# Shaping a helical minibinder against an ABM domain-containing protein

The starting design is an 80-residue helical minibinder that lays its second and third helices against an ABM domain-containing protein. Every structure and outcome described here is computed, and none is measured.

Target: MTEPLTVIARARAKPGKESALEAALQALLLPTHQEPGCLFYALHRCNDIPGQFVTYERWASREALDAHLASVHVQALLSKLDALLAEPPEIVTYSVVSGGLPEKMRIG

Starting design: SFDEYEREWDRLVEELRKAGATEALLAAAQGLQEEIRELVRRLRREGKLDEAGKRRVRRAYEMQLAFIRTVLRNILRENQ

Structure prediction before any mutation:
Amino acid sequence: MTEPLTVIARARAKPGKESALEAALQALLLPTHQEPGCLFYALHRCNDIPGQFVTYERWASREALDAHLASVHVQALLSKLDALLAEPPEIVTYSVVSGGLPEKMRIG
Amino acid sequence: SFDEYEREWDRLVEELRKAGATEALLAAAQGLQEEIRELVRRLRREGKLDEAGKRRVRRAYEMQLAFIRTVLRNILRENQ
Repeated sequence: MTEPLTVIARARAKPGKESALEAALQALLLPTHQEPGCLFYALHRCNDIPGQFVTYERWASREALDAHLASVHVQALLSKLDALLAEPPEIVTYSVVSGGLPEKMRIG
Repeated sequence: SFDEYEREWDRLVEELRKAGATEALLAAAQGLQEEIRELVRRLRREGKLDEAGKRRVRRAYEMQLAFIRTVLRNILRENQ
């Protein structure tokens, strides 16, 4: 039995690496969208903090998220972390709190 | 020393296994470990495992261990 997962991942670049981090994160978009378990994956640039980014993500199951985290494109990003990130990335899962109009609570 | 990082890595991989991580995820975590081992071997061969090279290796371990801990925490939360 599987339940969809919401993930918010945050990354913050070292000073001077802001554009390089954005490019590295942008390179994940198409390969991630091609994963069969990816329901939604969108990279956002923080408007107030230069070099801070989040991805807002929805995965079909824990197994789908595991496959993403094990993927070659995520591994390629991870191999660059010590050169690009000011601090370790933050990856947190969230559950939807019920209520409201269903169509305003769905992604996609 | 790098041995302490290696022992912690092995411990976290075992915790991932106990928590129910897929074989693909376990293999990926071990692959990242091997990439750092290869970095150490390359720097040693090139004579670049000086203090700067050692700092590079420590940062790589610390970044990747933090990532693995985050993955473990997420799996454990989902198992609740």

The binding site spans a helical part of the target and a neighboring strand. From binder helix 2, L25, A28 and L32 rest on target D66, L69, A70, Q75 and L78. From helix 3, F67 lies against target L69, L78 and I91, while M63 and A66 meet the target loop around P88. Binder Q64 and N74 hydrogen-bond to the target backbone, and binder R56 forms a salt bridge with target D82.

All substitutions are in the binder. Each variant is built on, and compared with, the best design so far, called the reference.

## 1. F67N

F67N is predicted to bind far worse. The helix 3 phenylalanine joins target L69, L78 and I91 in one hydrophobic cluster, whereas the asparagine variant has no reliable placement on the target. A short polar amide probably leaves that surface unfilled and finds few partners to replace the water it sheds.

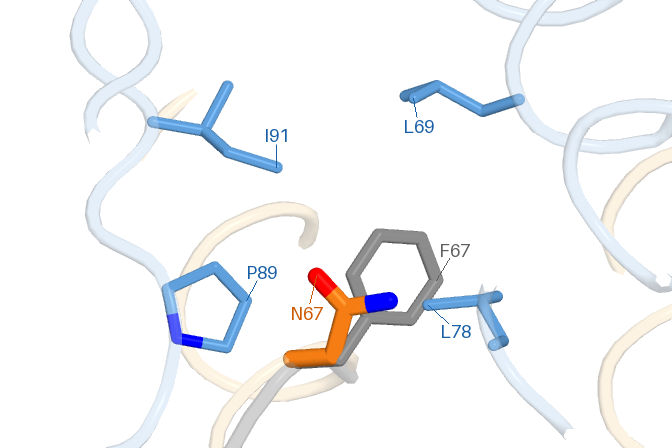
F67N laid onto the earlier design's pose near target L69, L78 and I91, with the old side chain gray, the new one orange and target residues blue. In every panel, a dashed line is a polar contact in that particular model; a bond that most other predictions lack is treated as absent in the text.

## 2. N74Q

N74Q is predicted to be harmless but no better, so N74 stays. Late in helix 3, either amide hydrogen-bonds to the backbone of target I91 and rests against target T93, suggesting room for the extra methylene. Contacts shift elsewhere to no net benefit: binder E78 gains a salt bridge with target R62, for example, while binder L25 leaves target D66.

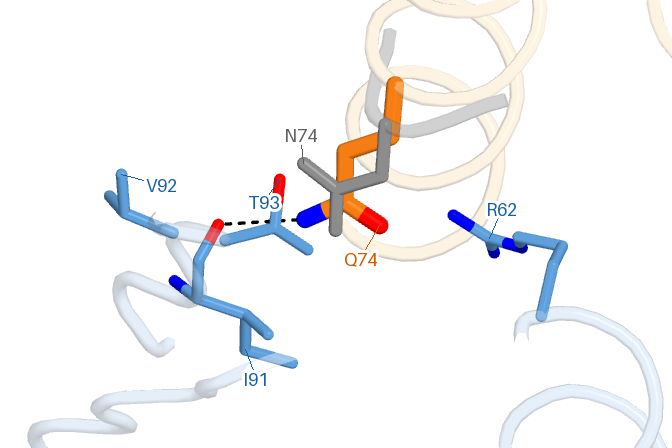
N74Q beside target R62, I91 and T93.

## 3. M63V

With M63V, the modelled interface deteriorates. Methionine extends from helix 3 to target loop residues L85, E87 and P88. The variant's pose is uncertain, but valine, short and branched near the backbone, probably cannot follow the loop as a long, flexible side chain does.

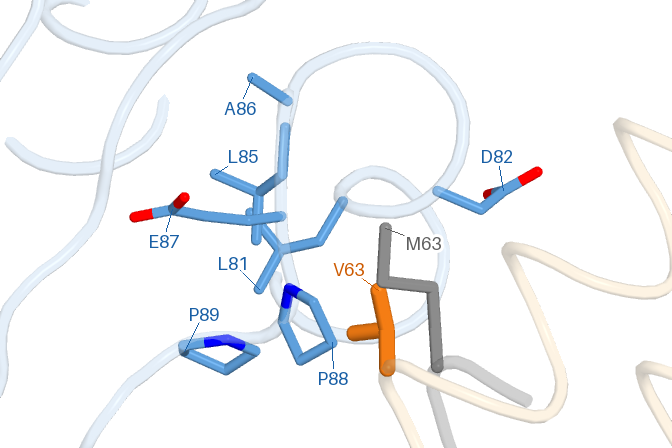
M63V facing target L85, E87 and P88.

## 4. R59F

R59F is expected to hurt. This helix 3 arginine lies near target K14, and phenylalanine would remove that meeting of positive charges, yet the variant takes no well-defined position. The contacts do not explain the result.

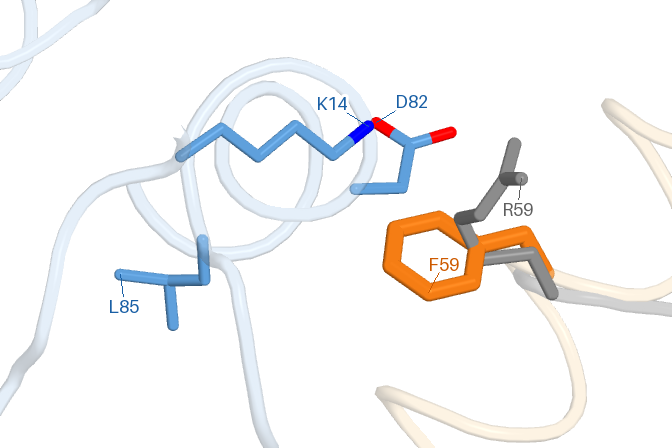
R59F with target K14, D82 and L85.

## 5. A66M

A66M is predicted to be harmful. Alanine on helix 3 sits directly against target P88, and with methionine the binder cannot be placed reliably. The gap may suit only a small group, so that a longer chain holds the helix off the loop.

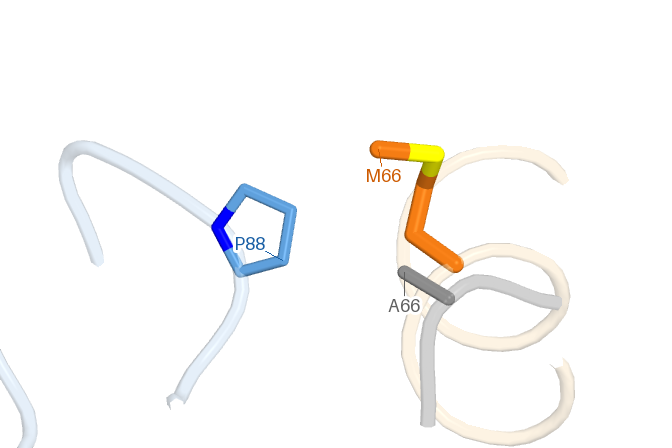
A66M opposite target P88.

## 6. Q64E

The Q64E variant is predicted to bind worse. Glutamine on helix 3 hydrogen-bonds to the backbone of target L78, presumably by donating to its carbonyl. Glutamate has nearly the same shape but normally cannot donate, and its charge would face an oxygen, which may be why no dependable pose emerges.

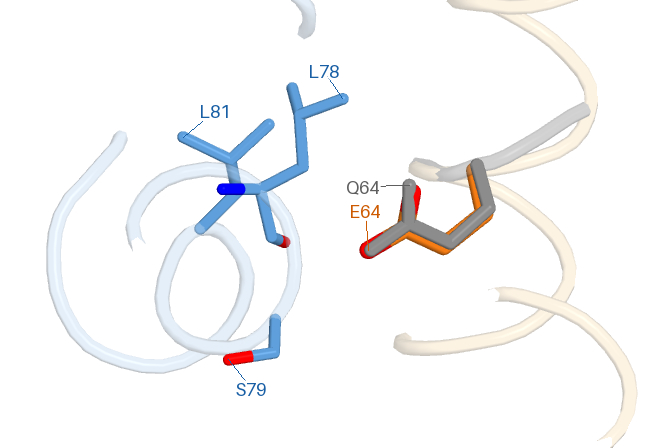
Q64E near target L78, S79 and L81.

## 7. T70L

T70L is expected to hurt binding. Threonine on helix 3 touches target I91, while the leucine variant's contacts cannot be assigned with confidence. Although I91 is hydrophobic, its strand also presents polar backbone groups, which leucine could cover without satisfying.

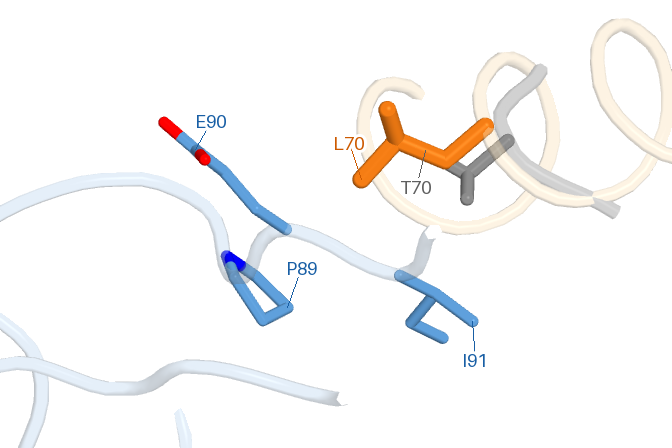
T70L alongside target P89, E90 and I91.

## 8. R56K

The modelled interface fares about the same with R56K, which is not kept. Arginine, early in helix 3, forms a salt bridge with target D82, and lysine only grazes that residue. The particular bridge therefore seems dispensable, at least while a positive charge remains nearby.

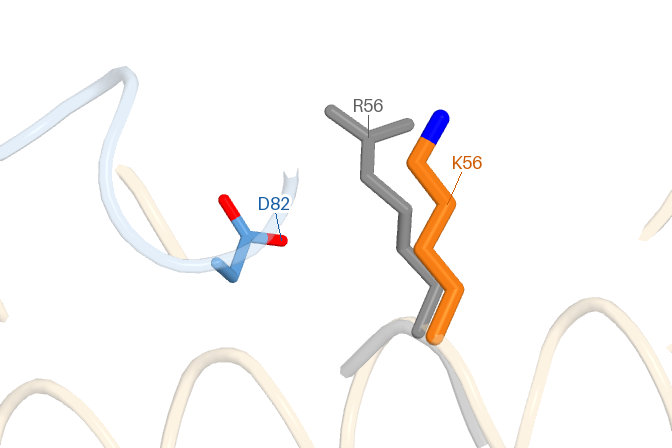
R56K next to target D82.

## 9. N74D

For N74D, the prediction is worse binding. Asparagine hydrogen-bonds to the backbone of target I91 and touches target T93, but aspartate leaves the pose unsettled. Since glutamine is tolerated here, the amide's donor group or its neutrality probably matters more than its length.

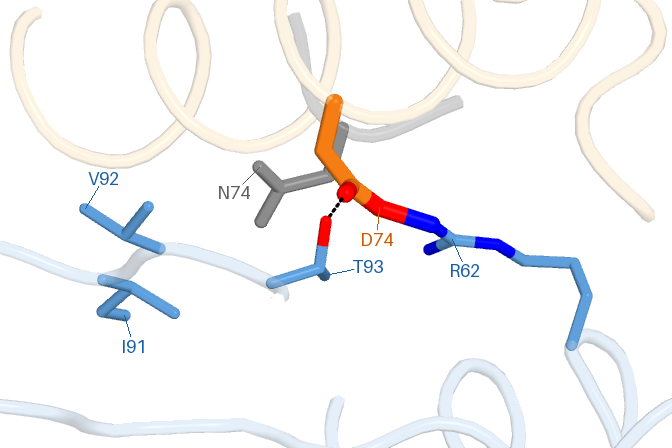
N74D with target R62, I91 and T93.

## 10. T22Y

The modelled interface deteriorates with T22Y. Threonine sits in a binder loop and only brushes target D66, so lost contacts hardly account for the result. The variant has no trustworthy pose; a bulky ring might crowd the target or disturb the loop.

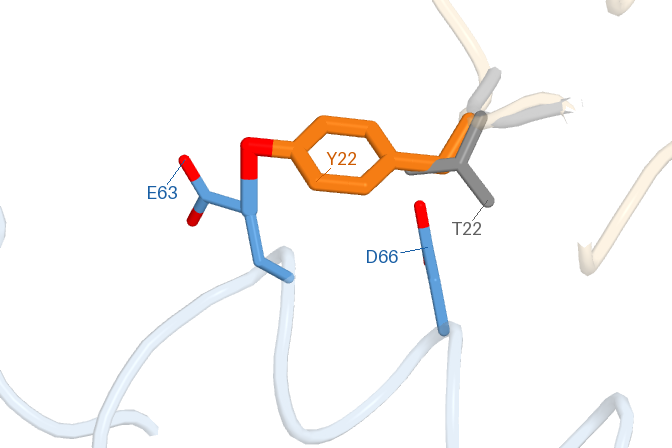
T22Y near target E63 and D66.

## 11. R56Y

R56Y is predicted to be harmful. Tyrosine cannot reproduce arginine's salt bridge with target D82, and the binder's placement becomes uncertain. Given that lysine is tolerated, the likely cost is the loss of positive charge or the addition of a rigid ring.

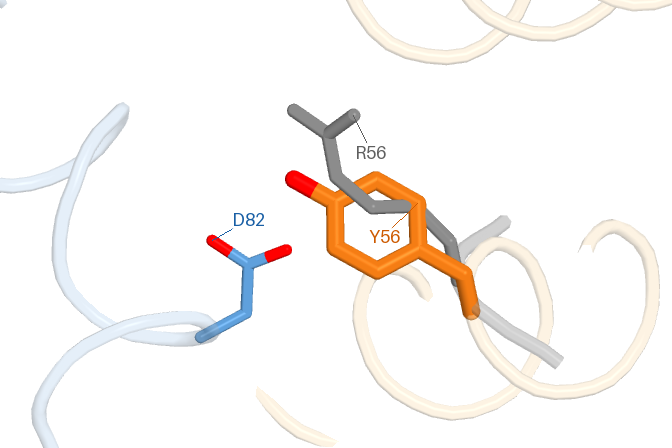
R56Y opposite target D82.

## 12. Q64T

Q64T is expected to hurt. Glutamine reaches the backbone of target L78, whereas threonine yields no clear binding arrangement. Its hydroxyl can donate a hydrogen bond but probably falls short. Together with Q64E, this suggests that the position needs both a donor and reach.

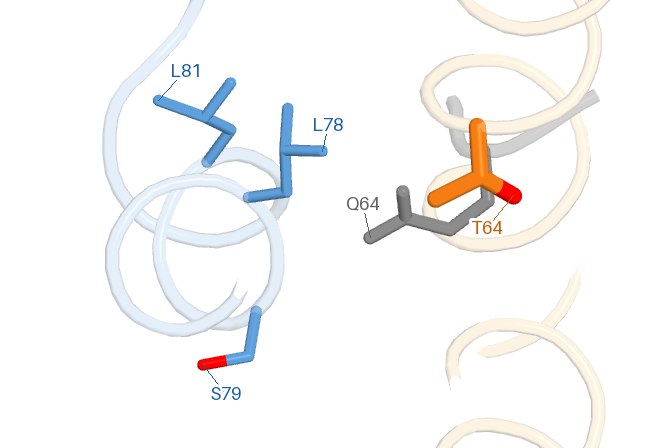
Q64T beside target L78, S79 and L81.

## 13. R77E

R77E is predicted to be neutral, and the starting design remains the reference. Near the end of helix 3, arginine makes marginal contact with target T93, and glutamate makes no lasting target contact. Binder E78 gains a salt bridge with target R62, to no overall advantage. Position 77 appears too peripheral for its charge to matter much.

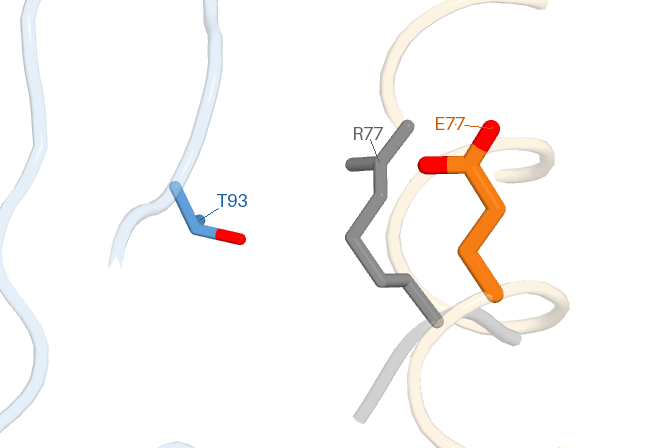
R77E near target T93.

## 14. T70Q

With T70Q, the modelled interface improves, and this variant becomes the reference. Where threonine simply touches target I91, glutamine hydrogen-bonds to the backbone of target P89 and I91 and lies against target E90. Binder L32 also picks up contact with target Q75.

An amide can both donate and accept, which suits the exposed backbone of a strand. The contrast with leucine suggests that this pairing, more than added size, brings the gain.

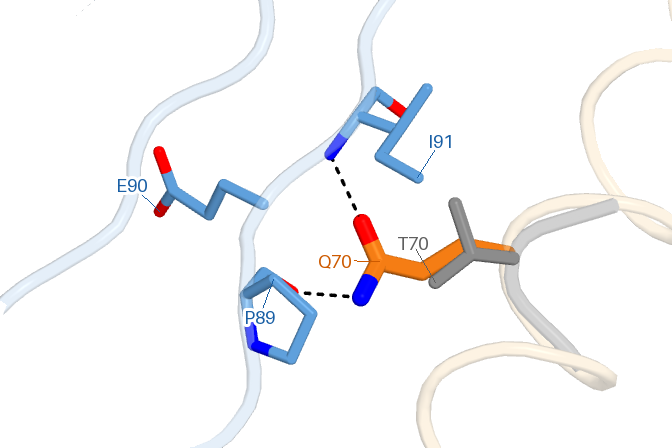
T70Q alongside target P89, E90 and I91.

## 15. L25F

L25F is predicted to be helpful and joins T70Q in the reference. In the T70Q design, this helix 2 leucine contacts only target D66; phenylalanine reaches target L69 as well. Nearby, binder T22 now meets target E63 and hydrogen-bonds to target D66 through both backbone and side chain.

Some packing is lost, between binder Q64 and target L78 and between binder V71 and target L69. The broader ring and the better-seated loop plausibly outweigh it.

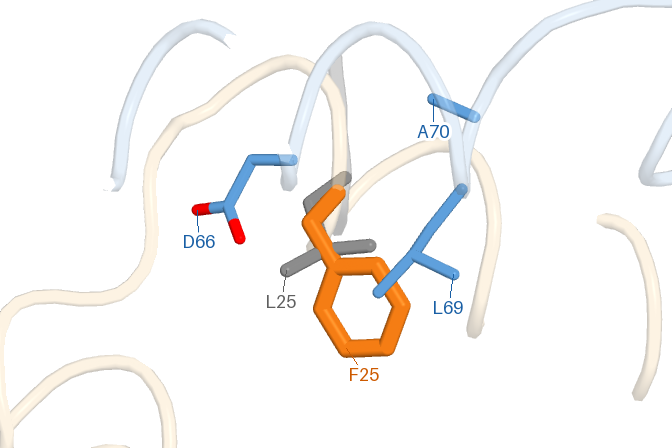
L25F facing target D66, L69 and A70.

## 16. A60K

The A60K variant is predicted to bind better and becomes the reference, retaining T70Q and L25F. Alanine on helix 3 scarcely reaches target D82. Lysine lies along that aspartate, forms a salt bridge with it and hydrogen-bonds to the backbone of target S79. Its length and charge probably work together, the hydrocarbon stem packing while the ammonium tip serves two polar partners.

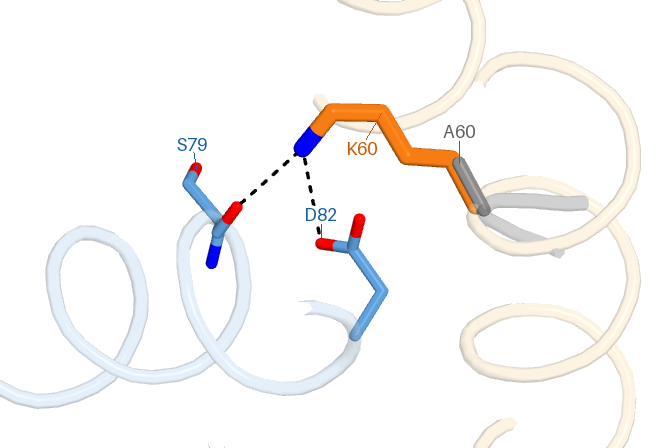
A60K with target S79 and D82.

## 17. F67E

F67E is expected to hurt severely. The ring that contacts target L69, L78 and I91 is gone, and no credible pose remains. Burying a carboxylate among hydrocarbon side chains is costly, and the similar outcome with uncharged asparagine points to a need for hydrophobic bulk.

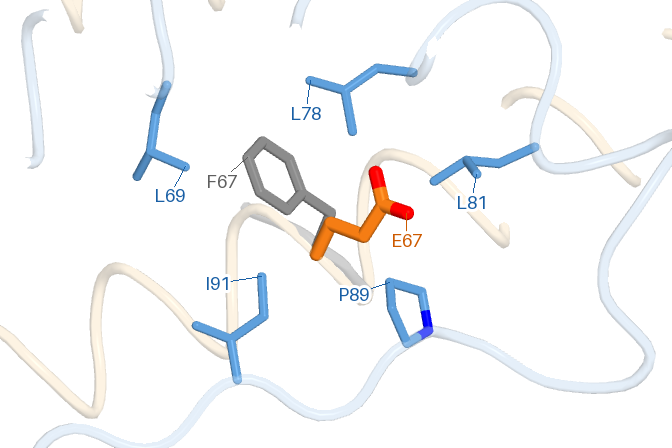
F67E laid onto the earlier design's pose near target L69, L78 and I91.

## 18. Q64P

Q64P is predicted to bind worse, leaving the reference unchanged. Proline makes no persistent target contact, so the hydrogen bond to the backbone of target L78 disappears. Binder V71 regains target L69 and binder R59 is no longer close to target K14, but these changes evidently do not compensate. The missing donor fits the other results at this position, and proline may also distort helix 3.

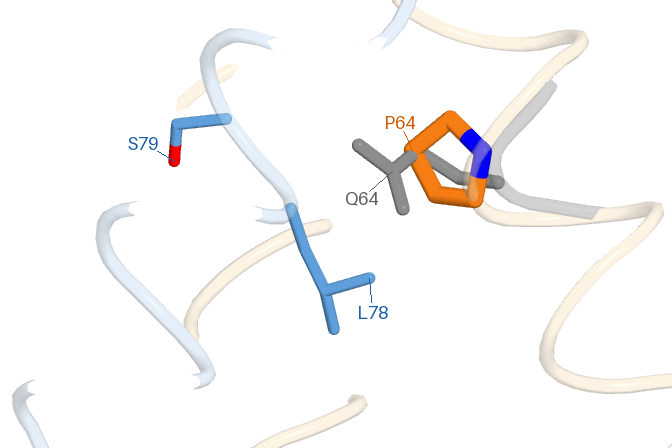
Q64P beside target L78 and S79.

## The final design

The best design carries L25F, A60K and T70Q. It is predicted to bind far better than the starting design, and its interface is modelled with confidence.

Final design: SFDEYEREWDRLVEELRKAGATEAFLAAAQGLQEEIRELVRRLRREGKLDEAGKRRVRRKYEMQLAFIRQVLRNILRENQ

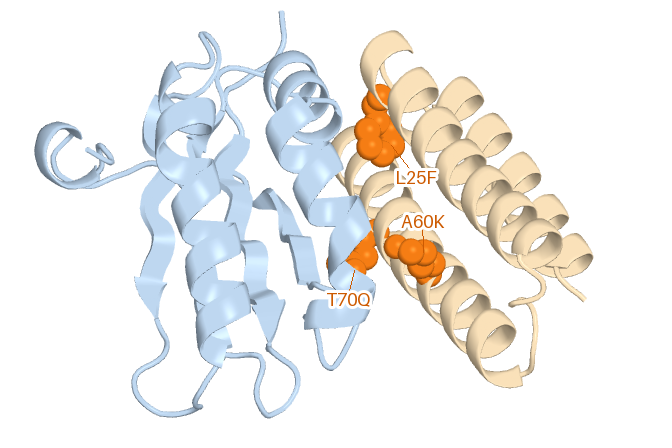
The final complex, with the target pale blue, the binder pale orange and the side chains changed by L25F, A60K and T70Q as orange spheres.

## What this target wants from a binder

The predictions favor a hydrophobic center, with an aromatic ring at binder position 67 against target L69, L78 and I91, extended by phenylalanine at binder position 25. Facing the target loop around P88, they favor a long, flexible side chain at 63 and a small one at 66.

Around that center, they favor neutral amides that reach the target backbone: glutamine at 64 for target L78, glutamine at 70 for target P89 and I91, and asparagine or glutamine at 74 for target I91. Target D82 suits positive partners, with lysine at 60 and either arginine or lysine at 56.

The changes predicted to cost most put a small polar or acidic side chain at 67. Also disfavored are acids at 64 or 74, threonine or proline at 64, valine at 63, methionine at 66, leucine at 70, and the aromatic rings tried at 22, 56 and 59.